Interviewer: The target is a Bet v I/Major latex protein domain-containing protein from fabids.

Target sequence: MALKGKLESVLELKSSPEKFLNPWKEQAHQVPNHSPTNIQGVHVHEGDWVTAGSIKVWNYTIDGRAEVFKEKIVFDDEKKILSIVGLEGDLFKIYKVYTVSWELKPKSQGSLAKVTL

Starting nanobody: QVQLVESGGGPVEAGGSLRLSCAASGRTSDTYLLAWFRQAPGKEREFLSVLFDLFGLTSIADSVKGRFTMSRDPAKITVYLQMNGLKPEDTAVYYCAASLFFIFFLFLFLGHGFDWGQGTQVTVSS

This is the structural model for those sequences.
């Protein structure tokens, strides 16, 4: 398990950065409908579903254990970087800091996503 | 949730090839991404490859790049892992996995929120 230090991965996409990022910014509330066994719920703790800096809490199941994850999204629209900043939750039993950053760069066809953990 | 059944594992000589298959069933949709992982004896589960058609998203781990290729049957939720140039260190249980994209977006390759198959053993002899 590579839990110490940062993790970087590069993914290739055929879609544009905007098409990739927009569902996350606007449709997170629908995720439990698609996988109710794995995700029991997501709710707004502070703010709303679409405003950057709003705080959401996820209730999910892993290996038969119910877990919770509280996060906020920071979005740099100019650089197309969406960051998910972990605030509280069961992941912090393993990680000291949990921030996932998705950086999208357009290409002539599609885009390249660099994700850092 | 998605049910996953891997097949195609078995013994193979070094330098040989295998093609693994993963059949998906249950509550599947275009919003699920599909991935291959492996776990060698005494080691942690290792990400190998991911494919998600909705955005044309693909990735393959550096450790197997150029030797392994993931593909999908466009008519079904069935994925394949073509493994060429096999080495003894590729000996492992190979797992097919499925996740909602939004879960993958949050947890990446950590295994959180994935539906897992039972695994298929690949054994590469010298």
């Amino acid at each position: 398990m590579a839990l110490k230090g940062k993790l970087e991965s590069v993914l290739e996409l055929k879609s544009s950065p905007e098409k990739f990022l927009n569902p996350w910014k606007e449709q997170a509330h629908q995720v439990p409908n698609h996988s109710p066994t794995n995700i029991q719920g997501v709710h707004v703790h502070e703010g709303d579903w679409v405003t950057a800096g709003s705080i959401k809490v996820w209730n999910y199941t892993i290996d038969g254990r119910a877990e919770v994850f509280k996060e906020k999204i920071v979005f740099d629209d100019e650089k197309k970087i969406l960051s998910i900043v972990g605030l509280e939750g069961d992941l912090f039993k393993i990680y000291k800091v949990y921030t996932v950053s998705w950086e999208l760069k357009p290409k002539s066809q599609g885009s390249l996503a660099k994700v850092t953990l | 949730q998605v049910q996953l059944v891997e097949s195609g594992g078995g013994p193979v000589e070094a330098g040989g090839s295998l093609r693994l298959s993963c059949a998906a069933s249950g509550r599947t949709s275009d919003t699920y991404l599909l991935a291959w992982f492996r776990q060698a004896p005494g080691k942690e589960r290792e990400f190998l490859s991911v494919l998600f058609d909705l955005f044309g998203l693909t990735s393959i781990a550096d450790s197997v790049k150029g030797r392994f290729t993931m593909s999908r049957d466009p008519a079904k939720i069935t994925v394949y892992l073509q493994m060429n140039g096999l080495k003894p260190e590729d000996t492992a249980v190979y797992y097919c996995a499925a996740s909602l994209f939004f879960i993958f977006f949050l947890f990446l390759f950590l295994g959180h929120g994935f539906d897992w198959g039972q695994g298929t053993q690949v054994t590469v002899s010298s």

Designer: All the structures and outcomes here are computed from predicted interfaces, and none is measured.

Interviewer: Numbering sequentially along each chain, the first step makes Tyr32→Gly in the binder's CDR1 loop and Leu57→Ile in CDR2. What happens?

Designer: Computed binding goes down sharply. Originally, Tyr32 hydrogen-bonds to the backbone of target His34, and Leu57 rests against target Leu11, Leu13 and Phe20. The variant cannot be placed reliably, so its contacts are unknown, and either substitution could be responsible.

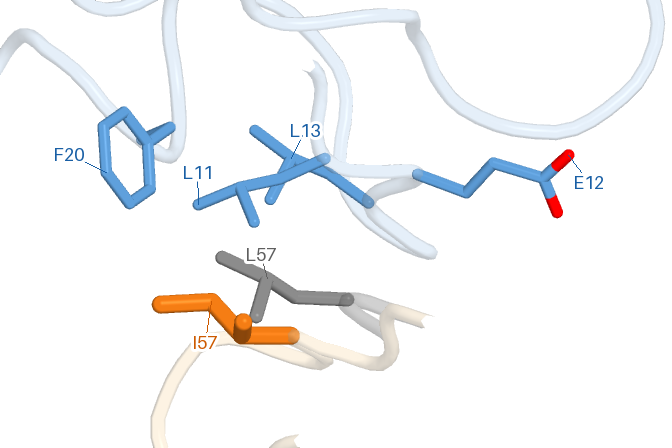
Leu57→Ile near target Leu11, Leu13 and Phe20, with the old side chain gray, the new one orange and target residues blue. Only one of the repeated predictions is pictured each time, with dashes for its possible hydrogen bonds; the description keeps to bonds found in a majority of the models.

Interviewer: What about Leu54→Tyr in CDR2?

Designer: Predicted affinity is essentially unchanged, so the starting design stays. Leu54 has no consistent partner, while tyrosine reaches Lys19 on a target helix. Binder Phe55 also gains a backbone hydrogen bond to target Ser15, but these additions bring no clear benefit.

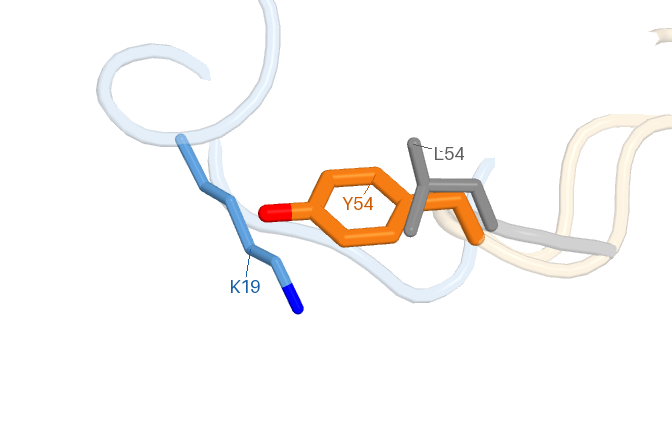
Leu54→Tyr beside target Lys19.

Interviewer: In CDR3, how do Ile103→Phe and Leu106→Arg fare?

Designer: Predicted affinity increases, and both are carried forward. Where Ile103 touches target Ile39, phenylalanine meets Asn38, Tyr60 and Ile62. Arg106 keeps leucine's contacts with target Trp58, Ile84 and Tyr98, exchanges Trp24 for Phe69, and adds a salt bridge to Glu71. Arginine plausibly suits this spot because its long stem can lie along hydrophobic residues while its charged tip reaches an acid. The gain belongs to the pair, though.

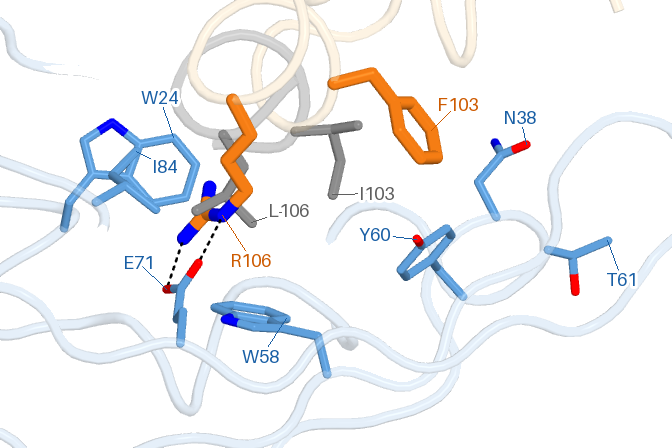
Leu106→Arg and Ile103→Phe among target Asn38, Trp58, Tyr60, Glu71 and Ile84.

Interviewer: On that design, what do Leu100→Met and Phe103→Asp do in CDR3?

Designer: They rank far worse, with no dependable binding arrangement. In the best design so far, Leu100 lies against target Ser35 and Asn38. Aspartate at 103 puts a short, charged group where a ring meets target Tyr60 and Ile62. That is probably costly, although the methionine may contribute.

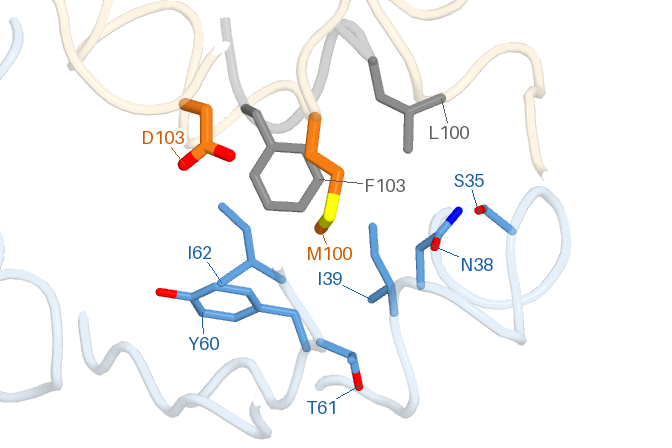
Leu100→Met and Phe103→Asp near target Ser35, Asn38, Tyr60 and Ile62.

Interviewer: And Leu57→Phe in CDR2 with Phe102→Leu in CDR3?

Designer: The pair is predicted to diminish binding greatly, and the new contacts are uncertain. A ring at 57 may crowd target Leu11, Leu13 and Phe20, while leucine may not fill Phe102's place among target Trp24, Ile39, Trp58 and Tyr60. Staying hydrophobic does not guarantee a fit.

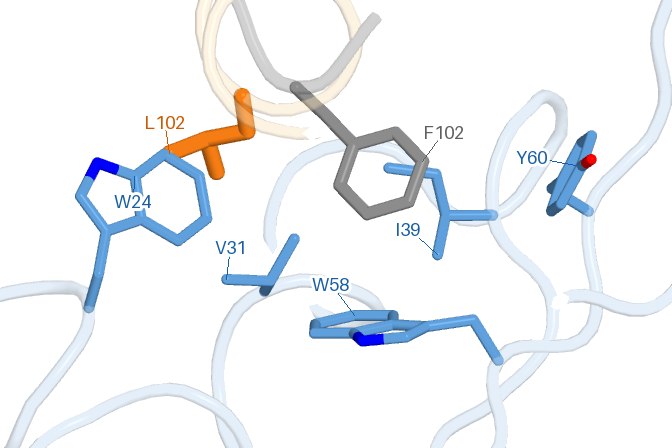
Phe102→Leu, overlaid on the earlier design's pose, with target Trp24, Ile39, Trp58 and Tyr60.

Interviewer: What does Phe102→Lys do alone?

Designer: Computed binding goes down steeply, and no trustworthy complex emerges. Phe102's target partners are aromatic or aliphatic, so lysine probably sacrifices ring packing and brings a charge into oily surroundings.

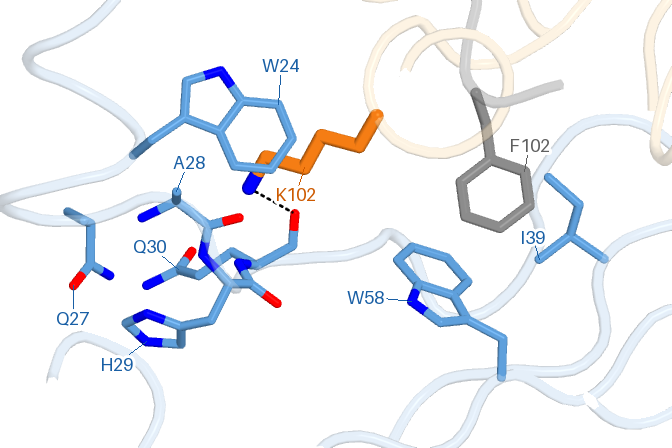
Phe102→Lys with target Trp24, Gln27, Ile39 and Trp58.

Interviewer: How about Tyr32→Gln in CDR1 and His112→Asn in CDR3?

Designer: That scores far below the best design so far. Beforehand, Tyr32 only grazes target Asn38, whereas His112 leans on target Ile62 and hydrogen-bonds to Glu67. The shorter asparagine might not reach those partners, but the variant's placement is unresolved and neither substitution is isolated.

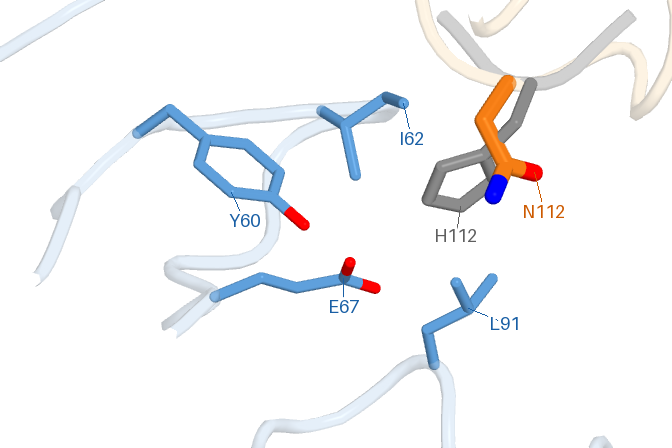
His112→Asn, overlaid on the earlier design's pose, near target Ile62 and Glu67.

Interviewer: What follows from Ser59→Trp in CDR2 with Arg106→Ala in CDR3?

Designer: Predicted affinity decreases greatly, leaving no reliable view of the interface. Alanine cannot make arginine's salt bridge to target Glu71. Tryptophan adds considerable bulk where the small Ser59 hydrogen-bonds to the backbone of target Val10 and touches Leu11. Either could explain the drop.

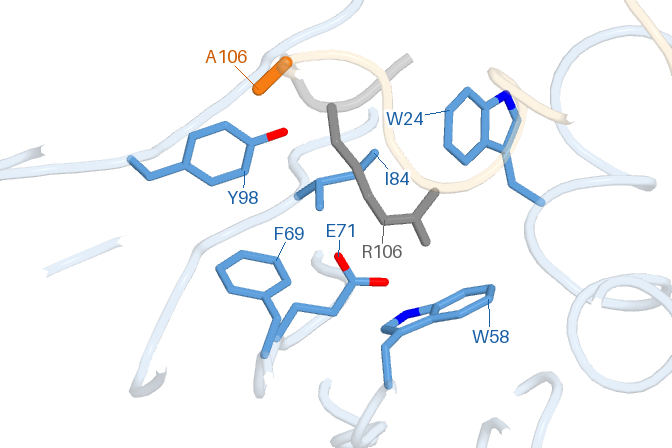
Arg106→Ala with target Trp58, Phe69, Glu71 and Ile84.

Interviewer: Suppose Leu57→Phe comes with Phe104→Glu in CDR3?

Designer: The variant ranks far worse, and its position on the target is unclear. Phe104 normally sits against target Leu11 and Trp102, a nonpolar patch unlikely to welcome a carboxylate. Leu57→Phe has now appeared in two poor variants, but never alone, so its share is unknown.

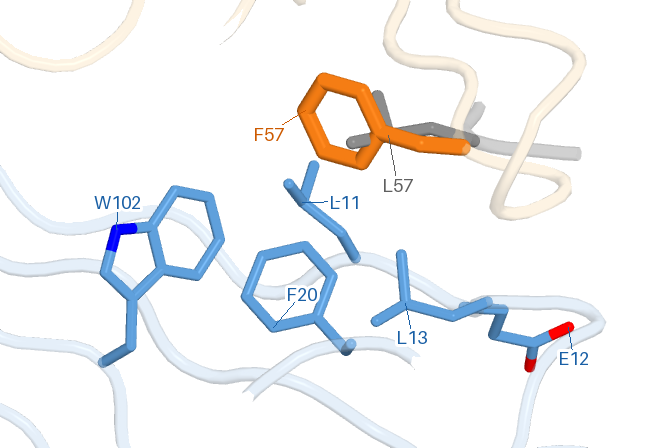
Leu57→Phe near target Leu11, Leu13, Phe20 and Trp102.

Interviewer: What about His112→Arg in CDR3?

Designer: Computed binding goes up, making this the best design so far. Arginine preserves the contact with target Ile62 and replaces histidine's hydrogen bond to Glu67 with salt bridges to target Asp63 and Glu67. Its reach and positive charge appear to suit this acidic patch. Nearby, binder Phe107 also picks up target Ile62.

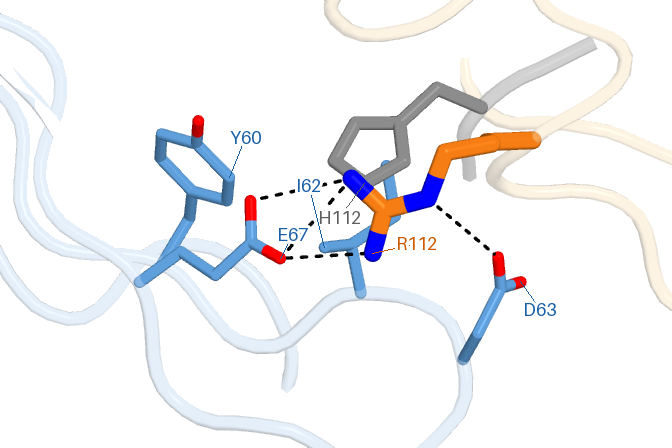
His112→Arg beside target Ile62, Asp63 and Glu67.

Interviewer: With Arg112 in place, how do Phe101→Leu and Phe107→Tyr fare in the same loop?

Designer: Together they are predicted to diminish binding substantially. Phe101 touches target Phe20 and Trp24, but leucine finds no lasting partner. Tyr107 keeps target Tyr60, Ile62 and Leu91 and adds a hydrogen bond to Tyr60, yet loses Phe69 and Tyr98. The new bond apparently cannot offset the packing lost across both positions.

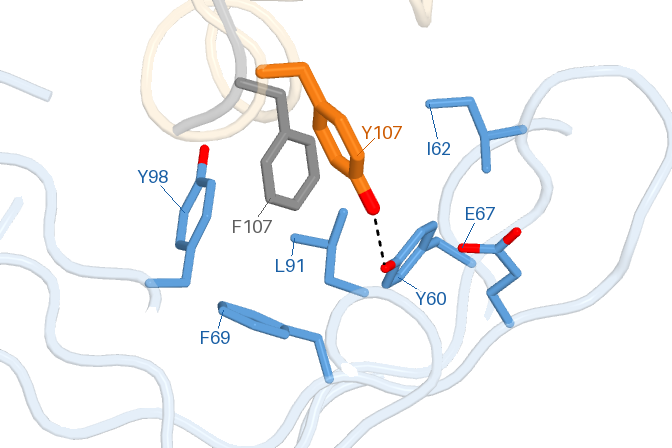
Phe107→Tyr among target Tyr60, Ile62, Phe69, Leu91 and Tyr98.

Interviewer: And Leu54→Tyr in CDR2, this time with Phe114→Tyr in CDR3?

Designer: This scores above the best design so far, and both substitutions are kept. Leu54 only brushes target Ser15 and Lys19, whereas Tyr54 settles against Lys19 and makes a backbone hydrogen bond to it. Either ring at 114 just skims target Asp63. The visible gain is at 54, but that substitution alone makes little difference in the starting design, so neither tyrosine can take sole credit.

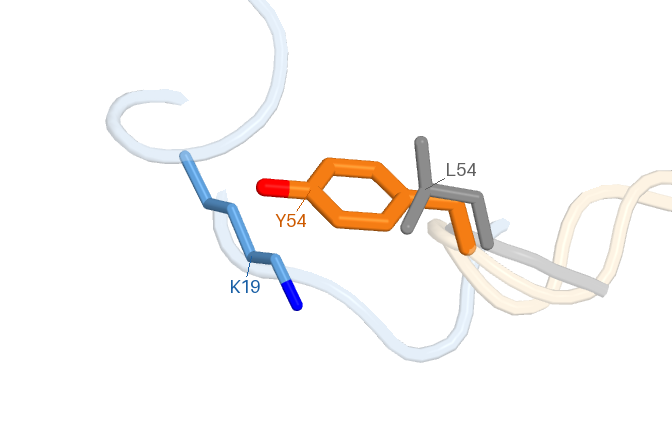
Leu54→Tyr next to target Lys19.

Interviewer: From there, what do Ser59→Gln and Tyr114→Asn do?

Designer: Predicted affinity decreases sharply. Gln59 still touches target Leu11 but lacks serine's hydrogen bond to the Val10 backbone, perhaps because it is too long. Asn114 loses the faint contact with target Asp63, and neighbouring binder Gly113 loses its backbone hydrogen bond to that residue. Both sites may matter.

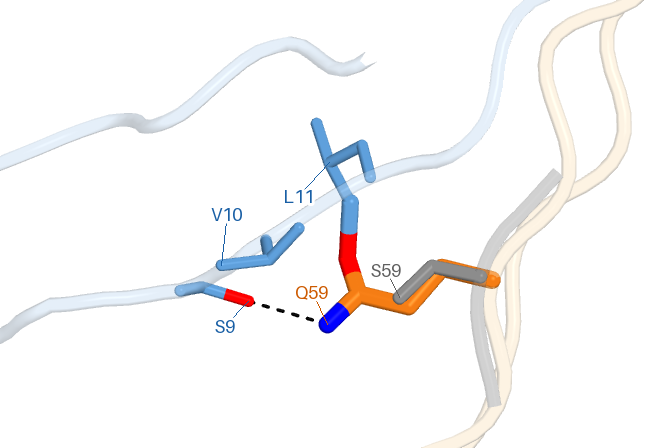
Ser59→Gln alongside target Ser9, Val10 and Leu11.

Interviewer: How does Tyr32→Phe in CDR1 combine with Phe102→Leu in CDR3?

Designer: The combination ranks far worse. Position 32 stays marginal, moving from target Asn38 to His34. Leu102 meets target Trp24 and Val31 instead of Ile39 and Trp58, while binder Phe103 loses target Asn38 and Ile62. This suggests a less favorable seating of CDR3, though the lost hydroxyl at 32 could also count.

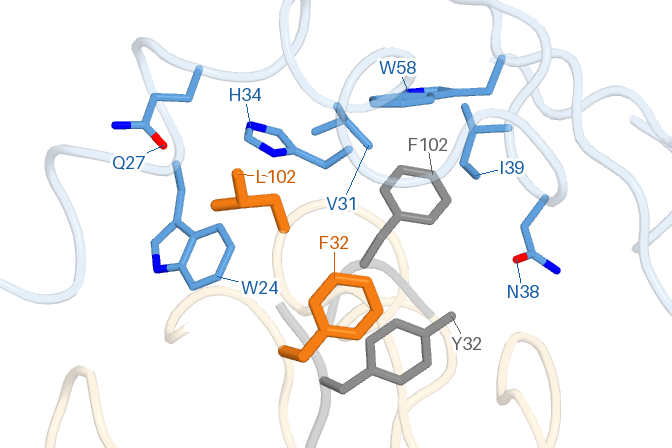
Phe102→Leu and Tyr32→Phe with target Trp24, Val31, His34, Asn38, Ile39 and Trp58.

Interviewer: What happens with only Leu110→Ser, in CDR3?

Designer: Computed binding goes down a long way. Leucine nestles against target Tyr95 and Tyr98, while the small, polar serine holds no stable contact. Binder Leu100 also loses target Asn38, and binder Phe102 loses target Ile39, so the leucine may help seat the whole loop.

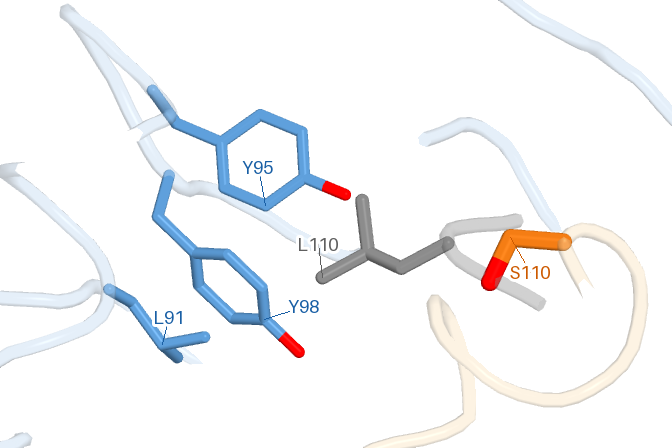
Leu110→Ser near target Leu91, Tyr95 and Tyr98.

Interviewer: And Phe52→Ile in CDR2?

Designer: It scores far below the best design so far. Neither side chain consistently touches the target, so direct contacts don't explain this. Elsewhere, binder Phe55 loses its packing with target Ser15, and binder Phe109 with target Thr116. Phe52 may support the shape of the binding loops.

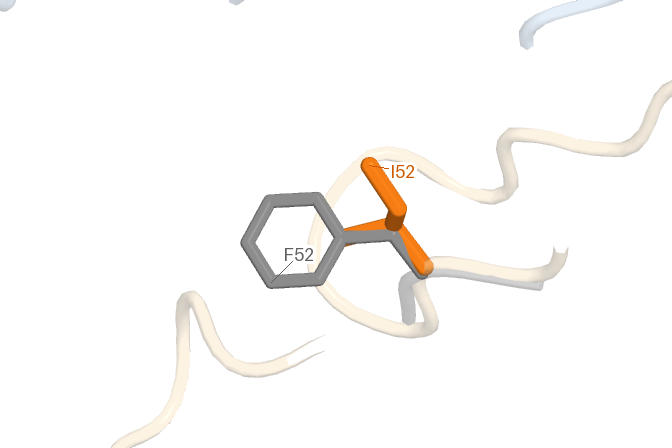
Phe52→Ile, with no target residue close enough to be drawn.

Interviewer: What about Phe105→Ser and Arg106→Asn in CDR3?

Designer: Predicted affinity decreases greatly. Phe105 fits among target Phe20, Leu82, Ile84 and Trp102, of which serine retains only Trp102. Asn106 gives up arginine's salt bridge to target Glu71 and its packing with Trp58 and Ile84, making just glancing contact with Tyr98 and Leu117. Hydrophobic bulk and charge pairing disappear together, so their costs cannot be separated.

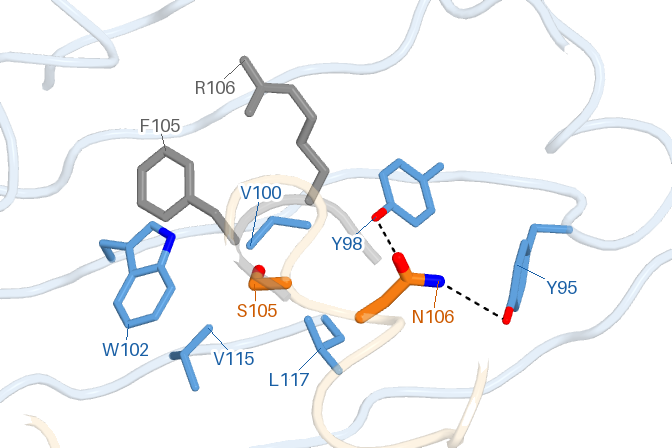
Arg106→Asn and Phe105→Ser, with the old binder overlaid on the new pose, near target Tyr98, Trp102 and Leu117.

Interviewer: How do Phe102→Val and Phe107→Val fare in that loop?

Designer: They are predicted to diminish binding severely. Val102 touches target Trp24 and Val31 in place of Ile39 and Trp58. Phe107 spans target Tyr60, Ile62, Phe69, Leu91 and Tyr98, whereas valine manages a contact with target Val100 and a backbone hydrogen bond to Tyr98. Valine is probably too small at one or both sites.

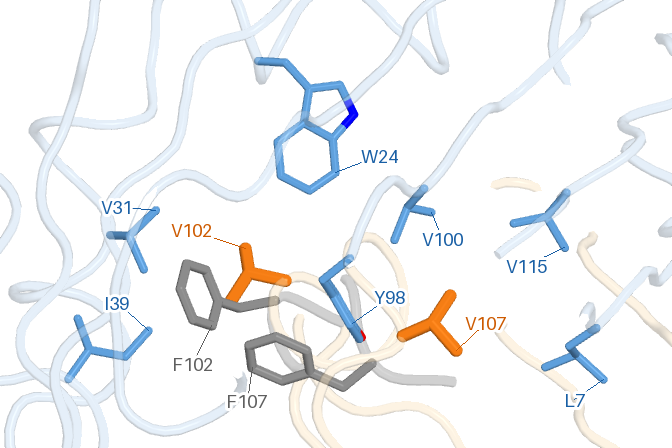
Phe107→Val and Phe102→Val with target Trp24, Val31, Ile39, Tyr98 and Val100.

Interviewer: Which design comes out best overall?

Designer: The one carrying Leu54→Tyr, Ile103→Phe, Leu106→Arg, His112→Arg and Phe114→Tyr. It ranks far better than the start, and its interface is predicted with confidence.

Its sequence is: QVQLVESGGGPVEAGGSLRLSCAASGRTSDTYLLAWFRQAPGKEREFLSVLFDYFGLTSIADSVKGRFTMSRDPAKITVYLQMNGLKPEDTAVYYCAASLFFFFFRFLFLGRGYDWGQGTQVTVSS

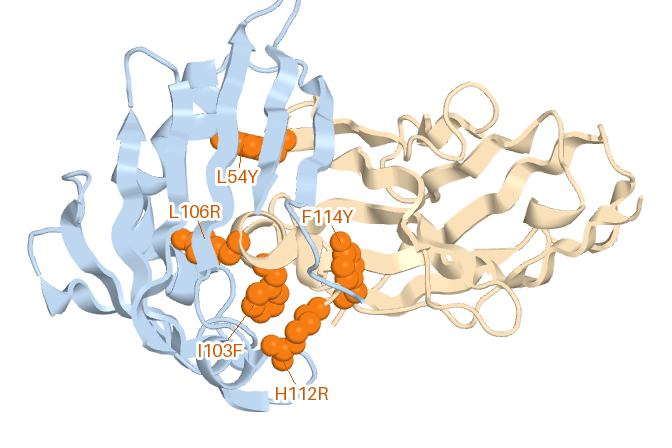
The whole final complex, with the target pale blue, the binder pale orange and side chains that differ from the start as orange spheres.

Interviewer: So what does this target want from a binder?

Designer: The predictions favor a CDR3 rich in large hydrophobic side chains. Binder Phe102 and Phe103 cover the region around target Ile39, Trp58 and Tyr60, Phe105 reaches target Leu82 and Ile84, Phe107 meets target Phe69 and Leu91, and Leu110 rests on target Tyr95 and Tyr98. They also favor long, positive side chains where acids are within reach: Arg106 for target Glu71, and Arg112 for target Asp63 and Glu67.

In CDR2, the favored design pairs the backbone of binder residues 55, 56 and 58 with target Glu12, Lys14 and Ser15. It has a small hydrogen-bonding serine at 59, tyrosine at 54 against target Lys19, and phenylalanine at 52 despite its lack of steady target contact.

The clearest things to avoid, each predicted from a single substitution, are lysine at 102, serine at 110 and isoleucine at 52. Paired substitutions suggest, less certainly, avoiding acids at 103 and 104, longer side chains at 59, and smaller replacements for Arg106 or the CDR3 rings.